The target was a CBS domain protein from Gammaproteobacteria: MQTAADIMTKNLVTLPLTASLKDAHAITRDKGIRHLPIMEGEQFVGMLTQKRMMGAVINLLATYGANALERREGQTPVRELVEVDCATVTPDTPLLAVTDFFLKHRHGCLPVVDENGKLVGMLTSSDFVRLCRNLLASLA

The starting binder was a nanobody, numbered sequentially along its chain: DVQLQESGGGLVQAGGSLRLSCAASGSLSSYLNVGWWRQAPGKEREFVARIYRSGSTYLADSVKGRFTISIDSAENTLALQMNRLKPEDTAVYYCFAQEMFRYWGQGTQVTVSS

Modelled complex:
């Protein structure tokens, strides 16, 4: 039986809980990442989404203006923005259950967290497209 | 679909202790993690603590050293021991259980007087 561990992305870009909105914004801009796992040591804390991050940026812009934005982003800890209420799976979660999640929920990623709360991977819809592509190729 | 019911809230003087319990209709060991959030009046909900199936725990910085989270397997209950309570700990406390989806309890009021 195939599980989350079999197809998950393992080389993840993350941020510590002590990082700033400026740090998060730079990573999303430079690497095109829309969802950032937030960590405290080895512990997965939650996700910082592009929606939440952009909301914070807009609020700072409205309050302080564009000239102060970068400095104020540096003063905003991601602790204030992290979404700890997010779905997760384990490495042993069957892929069928993961597909049910993606069919029900139109969000693009699912953190893979082990029994100790450590982030060990991430699943996206494109991991399943790649799996499907490989399966179709094996039928040829 | 687990049903979660909190108990143990109440009024306590600053410096005092309270123990919250959360009873579950299904086995808590079936969830990746279980824990507590709180919401003070006029504020967003705030993470408090969680415990993973392995026994590993994570607590918010604001409560580290004062709060302890545990599971009583025999009674199938989640507990939050709250010591050295401060007025800023005043909130409605919600328990949750999560595997892929997160389920919430109804909440119990904790009020810490100065």
């Amino acid at each position: 039986m195939q599980t989350a561990a079999d197809i998950m992305t393992k080389n993840l870009v993350t941020l510590p809980l002590t990082a700033s909105l400026k740090d998060a914004h730079a990573i999303t801009r430079d690497k095109g990442i829309r969802h950032l796992p937030i960590m405290e040591g080895e512990q997965f804390v939650g996700m910082l989404t592009q929606k939440r991050m952009m909301g914070a940026v807009i609020n700072l812009l409205a309050t302080y203006g564009a000239n102060a934005l970068e400095r104020r982003e540096g003063q905003t800890p991601v602790r204030e923005l992290v979404e700890v209420d997010c779905a997760t799976v384990t490495p042993d979660t069957p892929l069928l259950a993961v597909t049910d999640f993606f069919l029900k929920h139109r969000h693009g990623c699912l953190p893979v967290v082990d029994e100790n709360g450590k982030l060990v991977g991430m699943l996206t819809s494109s991991d399943f497209v790649r799996l499907c592509r490989n399966l179709l190729a094996s039928l040829a | 679909d687990v049903q979660l019911q909190e108990s143990g809230g109440g009024l306590v003087q600053a410096g005092g202790s309270l123990r919250l319990s959360c009873a579950a209709s299904g086995s808590l060991s079936s969830y990746l993690n279980v824990g507590w959030w709180r919401q003070a009046p006029g504020k967003e909900r705030e993470f408090v603590a969680r415990i993973y199936r392995s026994g590993s725990t994570y607590l918010a910085d604001s409560v580290k050293g004062r709060f302890t989270i545990s599971i009583d397997s025999a009674e199938n209950t989640l507990a939050l021991q709250m010591n050295r309570l401060k007025p800023e700990d005043t909130a409605v406390y919600y328990c949750f259980a999560q595997e892929m989806f997160r389920y919430w309890g109804q909440g119990t009021q904790v009020t810490v007087s100065s």

All structures and binding effects described here came from computation rather than measurement.

For the S54D+F101W variant, binding was expected to be weaker than that of the starting design, the first incumbent. In CDR2, S54 had hydrogen-bonded to the target's N116 and the backbone of E115. In CDR3, the binder's F101 had rested against the target's own F101 and H105. The variant could not be placed reliably on the target. An acid beside E115 may have been repelled, or tryptophan may have been too bulky, but the effects could not be separated.

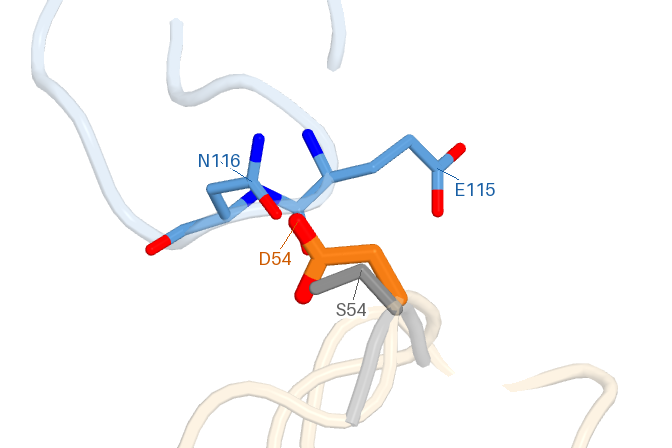
S54D near the target's E115 and N116, with the variant laid onto the earlier design's pose (old side chain gray, new one orange, target residues blue). In every panel, a dashed line is a polar contact in that particular model; the text goes by what most predictions agree on, which may be fewer bonds.

Relative to the incumbent, R50Y seemed to disfavor complex formation in the prediction. R50, in CDR2, had hydrogen-bonded to the backbone of the target's strand residues F44 and V45. With tyrosine, no dependable binding geometry emerged. Arginine's long side chain ends in several hydrogen-bond donors, an arrangement that a rigid phenol probably could not replace.

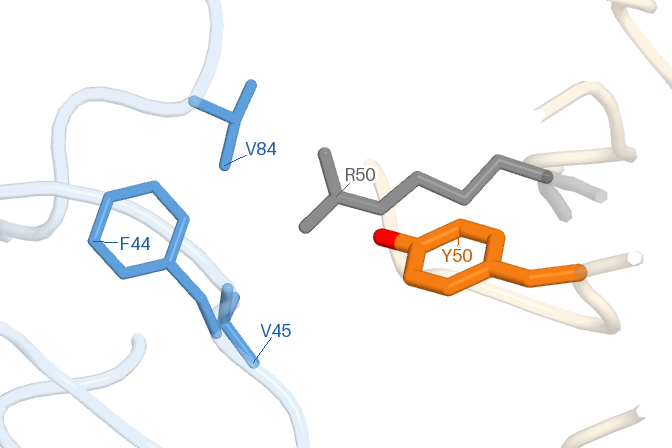
R50Y with the target's F44, V45 and V84.

The R53I+R102N variant was predicted to bind the target worse, and its placement was uncertain. R53, in CDR2, had only grazed the target's T90 and E115, whereas R102, in CDR3, had formed a salt bridge with D85 and a hydrogen bond to the backbone of V84. Asparagine is short and neutral, so losing the salt bridge was a plausible cause, although R53I may have contributed.

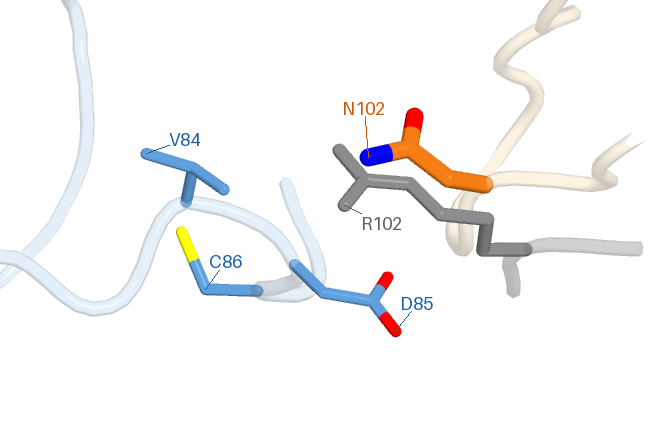
R102N with the target's V84, D85 and C86.

According to the prediction, M100I+R102K bound about as well as the incumbent, which stayed in place. In CDR3, isoleucine covered the same target residues as methionine had: V89, A97 and F101. Lysine kept the salt bridge to the target's D85 but gave up the hydrogen bond to V84. This suggested that positive charge mattered more at binder position 102 than that particular bond.

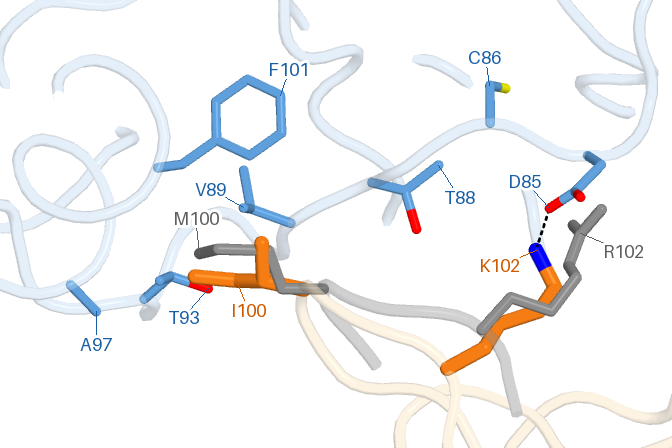
M100I+R102K with the target's D85, C86, T88, V89, T93, A97 and F101.

Against the incumbent, S54P+R102W was predicted to leave the nanobody a poorer binder, without a trustworthy model of the complex. Proline lacks both the hydroxyl and the backbone NH that serine could offer the target's loop at E115 and N116. Tryptophan cannot form a salt bridge with the target's D85. Either loss might have been enough.

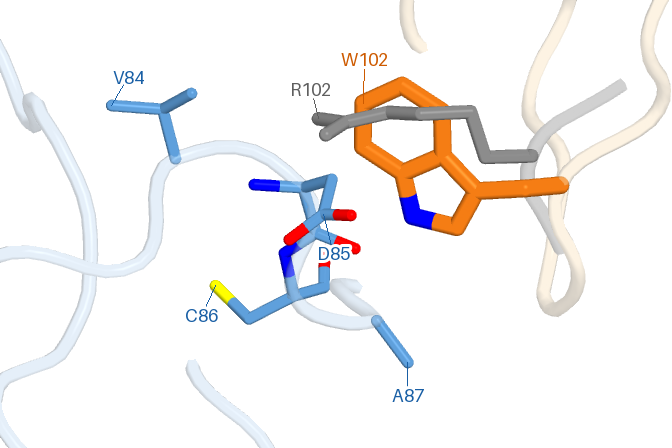
R102W with the target's V84, D85, C86 and A87.

S54E, compared with the incumbent, produced looser predicted binding, and the model did not settle on an orientation. This time position 54 changed alone. Where serine had fitted closely against the target's E115 and N116, glutamate brought a longer, negatively charged side chain to a loop already carrying D114 and E115. Crowding and charge repulsion were both reasonable explanations.

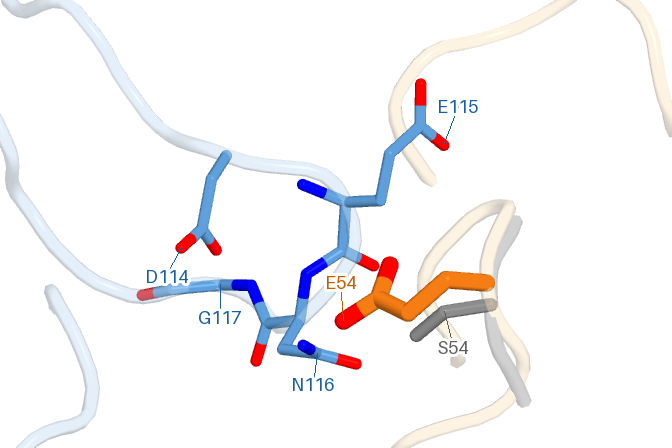
S54E, with the variant laid onto the earlier design's pose, near the target's D114, E115, N116 and G117.

For Y52W, binding was expected to be stronger than the incumbent's. Tyrosine at this CDR2 position had lain against the target's N116 and G117, and tryptophan kept those contacts while also reaching V113. The larger ring presumably buried more nonpolar surface, outweighing the packing that the binder's S54 lost against E115. This variant became the incumbent.

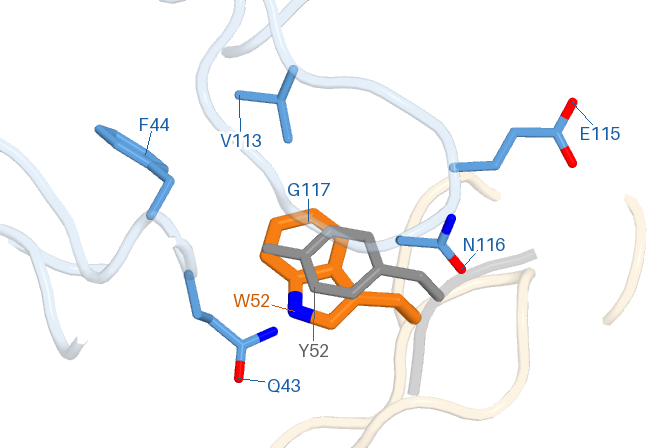
Y52W with the target's Q43, F44, V113, E115, N116 and G117.

Relative to the new incumbent, L32F appeared to disfavor the modelled complex. L32, in CDR1, had leaned on the target's T90, and with phenylalanine there the binder could not be positioned convincingly. The site may have had too little room for a broad, rigid ring.

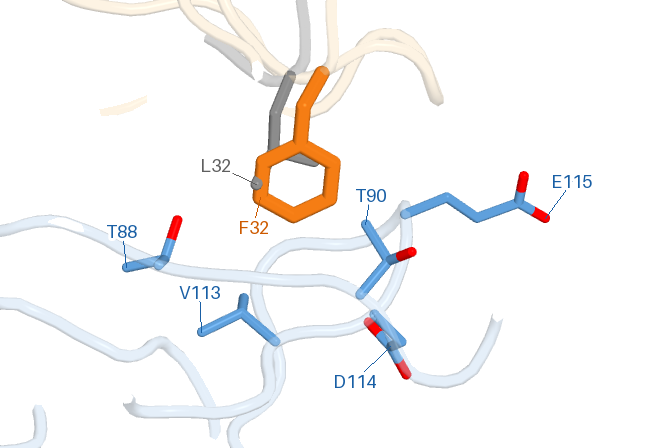
L32F with the target's T88, T90, V113, D114 and E115.

The Y58F variant was predicted to bind about the same, and it was not carried forward. In the incumbent, this CDR2 tyrosine packed against the target's V45, without the hydrogen bond to E40 seen in the starting design. Phenylalanine touched L17 and E40 as well as V45, to no net benefit. The hydroxyl therefore seemed dispensable.

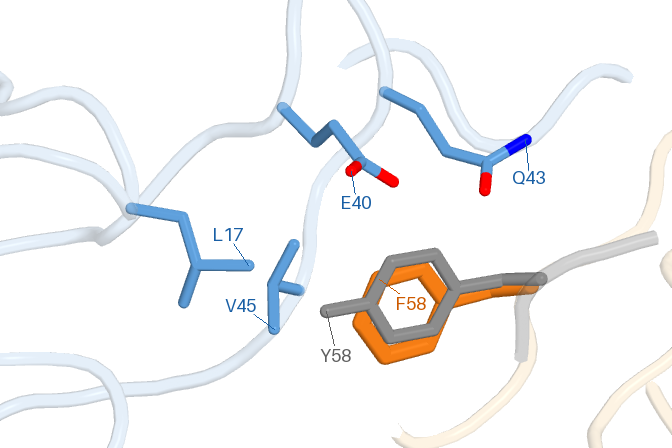
Y58F with the target's L17, E40, Q43 and V45.

According to the prediction, L32Q+S56T bound better than the incumbent, and so replaced it. Glutamine retained leucine's contact with the target's T90 and added hydrogen bonds to T88 and the backbone of V89 and V113. A slender side chain ending in an amide, which can both donate and accept hydrogen bonds, seemed well matched to these polar groups. In CDR2, S56 had only brushed the target's Q43 and N116, while threonine packed against N116, and the binder's Y58 gained contact with Q43. The glutamine's bonds were an attractive explanation, but neither substitution was tried alone.

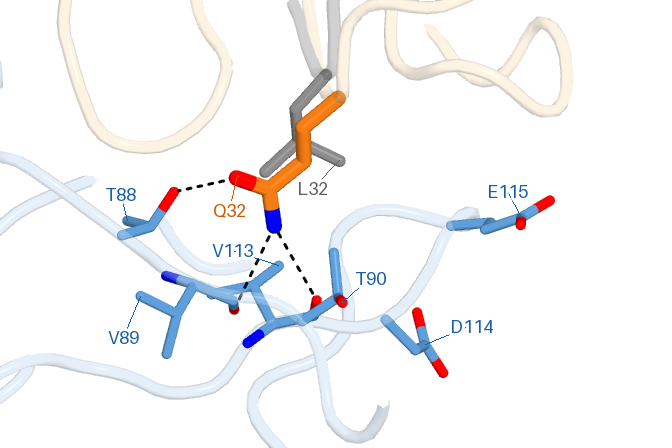
L32Q with the target's T88, V89, T90, V113, D114 and E115.

Against the incumbent, W52M+R53P was predicted to leave the nanobody a far poorer binder, with no credible placement on the target. W52 had covered the target's V113, N116 and G117, and R53 had lain against E115. Methionine took away the flat aromatic surface, while proline removed a positive charge near an acidic loop and may have distorted CDR2. Their separate costs remained unknown.

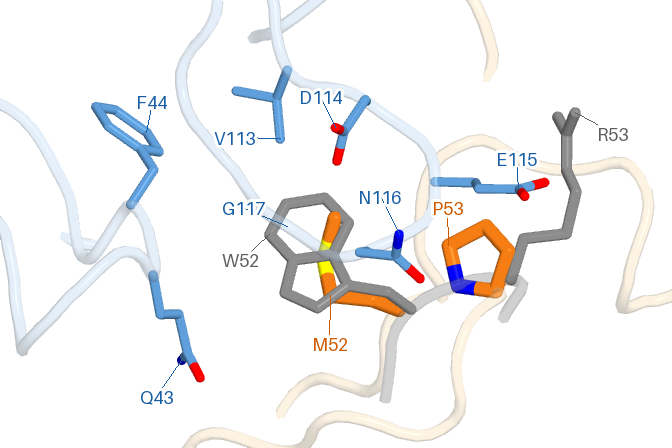
W52M+R53P with the target's Q43, F44, V113, D114, E115, N116 and G117.

S54G+M100V, compared with the incumbent, produced far tighter predicted binding and became the new incumbent. Both substitutions made side chains smaller. Glycine kept only the backbone-to-backbone hydrogen bond with the target's E115, and valine stayed against the target's F101 while leaving V89 and A97. Elsewhere, the binder's T56 gained packing against Q43, which Y58 lost, and a hydrogen bond to the backbone of N116. The binder's Q98, in CDR3, gained one to the backbone of T88. Trimming may have let the loops settle more favorably, although the contacts did not fully explain so large a gain or show which substitution supplied it.

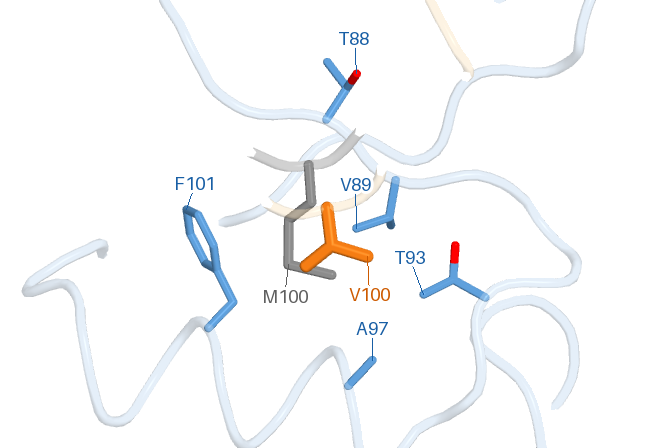
M100V with the target's T88, V89, T93, A97 and F101.

For T56S+F101L, binding was expected to be weaker than the incumbent's. Serine preserved the hydrogen bond to the backbone of the target's N116 but, lacking threonine's methyl group, lost the packing against Q43. The binder's F101 had nestled among the target's D100, F101, K104 and H105, whereas leucine only skimmed H105. A hydrogen bond from the binder's W52 to Q43 also disappeared. Hydrophobicity alone seemed insufficient at position 101, although T56S may have shared the cost.

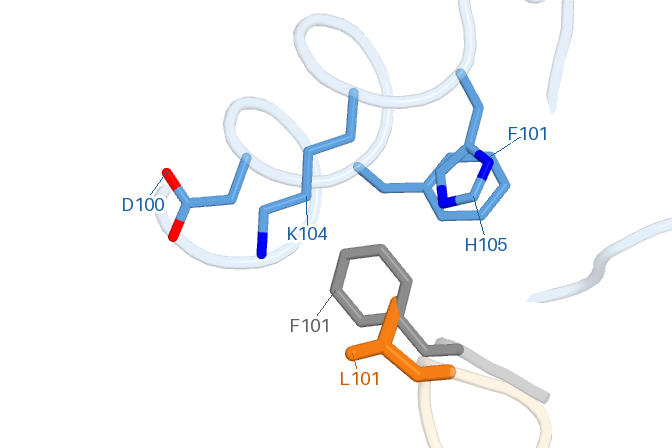
The binder's F101L with the target's D100, F101, K104 and H105.

Relative to the incumbent, R50K seemed to strongly disfavor complex formation in the prediction. Arginine's hydrogen bonds to the backbone of the target's F44 and V45 vanished, and lysine made no lasting contact in their place. The binder's W52 also lost its hold on Q43 and F44, and T56 shifted its packing from Q43 to N116. Because the charge was conserved, this result, together with R50Y, pointed to the reach and hydrogen-bonding geometry of the guanidinium group.

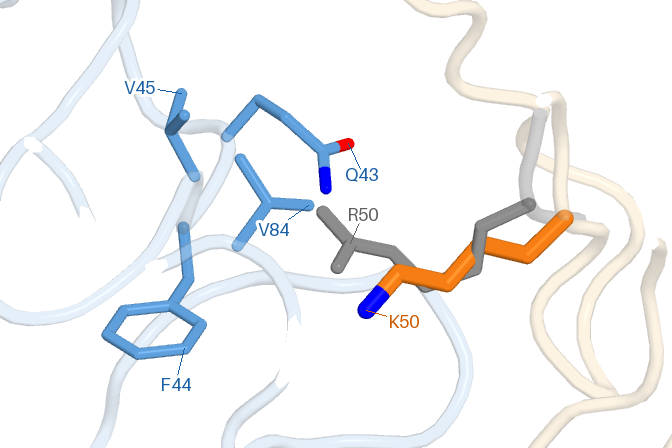
R50K with the target's Q43, F44, V45 and V84.

The Y58H+F101K variant was predicted to bind the target worse. Y58 had spanned the target's L17, E40 and V45, while the smaller histidine touched Q43 and V45. Lysine at binder position 101 found no stable partner, perhaps because it lacked a ring and brought positive charge near the target's K104. The binder's T56 and Q98 gained hydrogen bonds, but W52 lost contact with the target's F44, and T56 and T57 lost theirs with Q43. Neither substitution could be blamed individually.

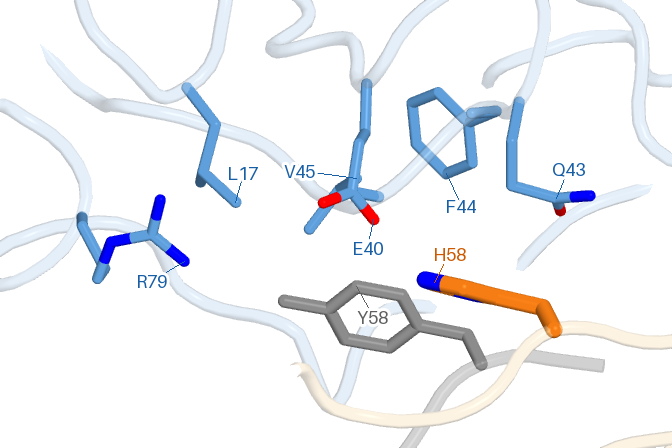
Y58H with the target's L17, E40, Q43, F44, V45 and R79.

According to the prediction, G54P+T56I bound far worse than the incumbent, and no reliable arrangement of the complex was found. G54 had hydrogen-bonded to the backbone of the target's E115, and T56 had touched Q43 and bonded to the backbone of N116. Proline restricts the backbone and has no NH, while isoleucine replaces threonine's hydroxyl with nonpolar bulk. Either could have disrupted the fit of CDR2.

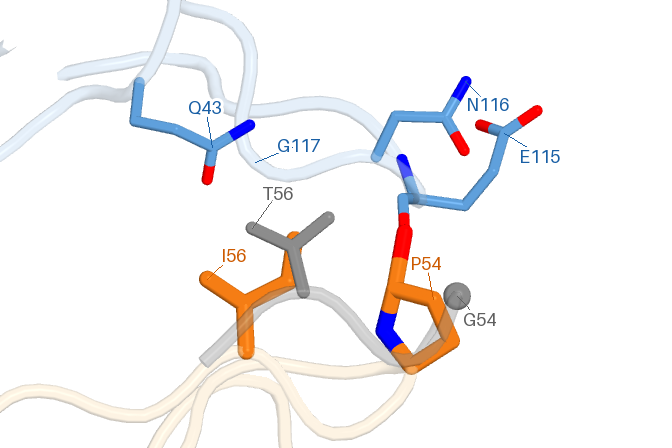
G54P+T56I with the target's Q43, E115, N116 and G117.

The best design overall carried L32Q+Y52W+S54G+S56T+M100V and was predicted to bind far better than the start, with a confidently modelled interface: DVQLQESGGGLVQAGGSLRLSCAASGSLSSYQNVGWWRQAPGKEREFVARIWRGGTTYLADSVKGRFTISIDSAENTLALQMNRLKPEDTAVYYCFAQEVFRYWGQGTQVTVSS

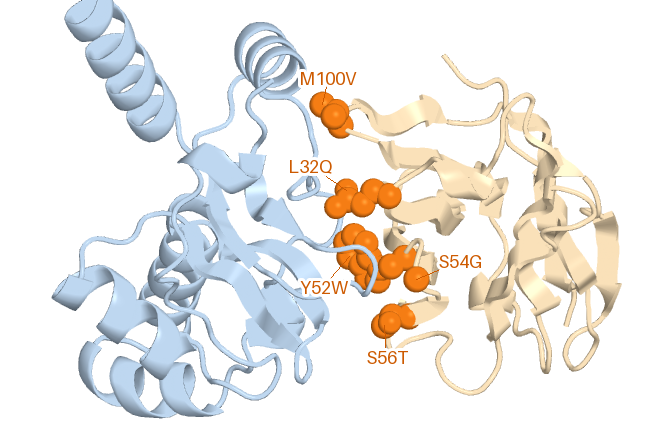
The whole final complex, with the target pale blue, the binder pale orange and side chains that differ from the start shown as orange spheres.

Taken together, the predictions favored a binder whose CDR2 combined backbone recognition with aromatic packing. They called for arginine at 50 to engage the backbone of the target's F44 and V45, and tryptophan at 52 to cover F44, V113, N116 and G117. The best design had glycine at 54 beside the target's E115 and threonine at 56 between Q43 and N116, while either tyrosine or phenylalanine served at 58 against V45.

Beyond CDR2, the favored combination placed glutamine at 32 to bond with the target's T88, V89 and V113, a compact hydrophobic residue at 100, phenylalanine at 101 against the target's F101 and H105, and a positive residue at 102 facing D85. The framework's R45, D61 and K64 formed modelled salt bridges with the target's D85, R79 and E40, respectively, but were never varied.

On single-substitution evidence, the predictions argued against lysine or tyrosine at binder position 50, glutamate at 54 and phenylalanine at 32. Less certainly, since these came in pairs, they discouraged proline at 53 or 54, aspartate at 54, methionine at 52, isoleucine at 56, histidine at 58, replacing the phenylalanine at 101 and removing the charge at 102.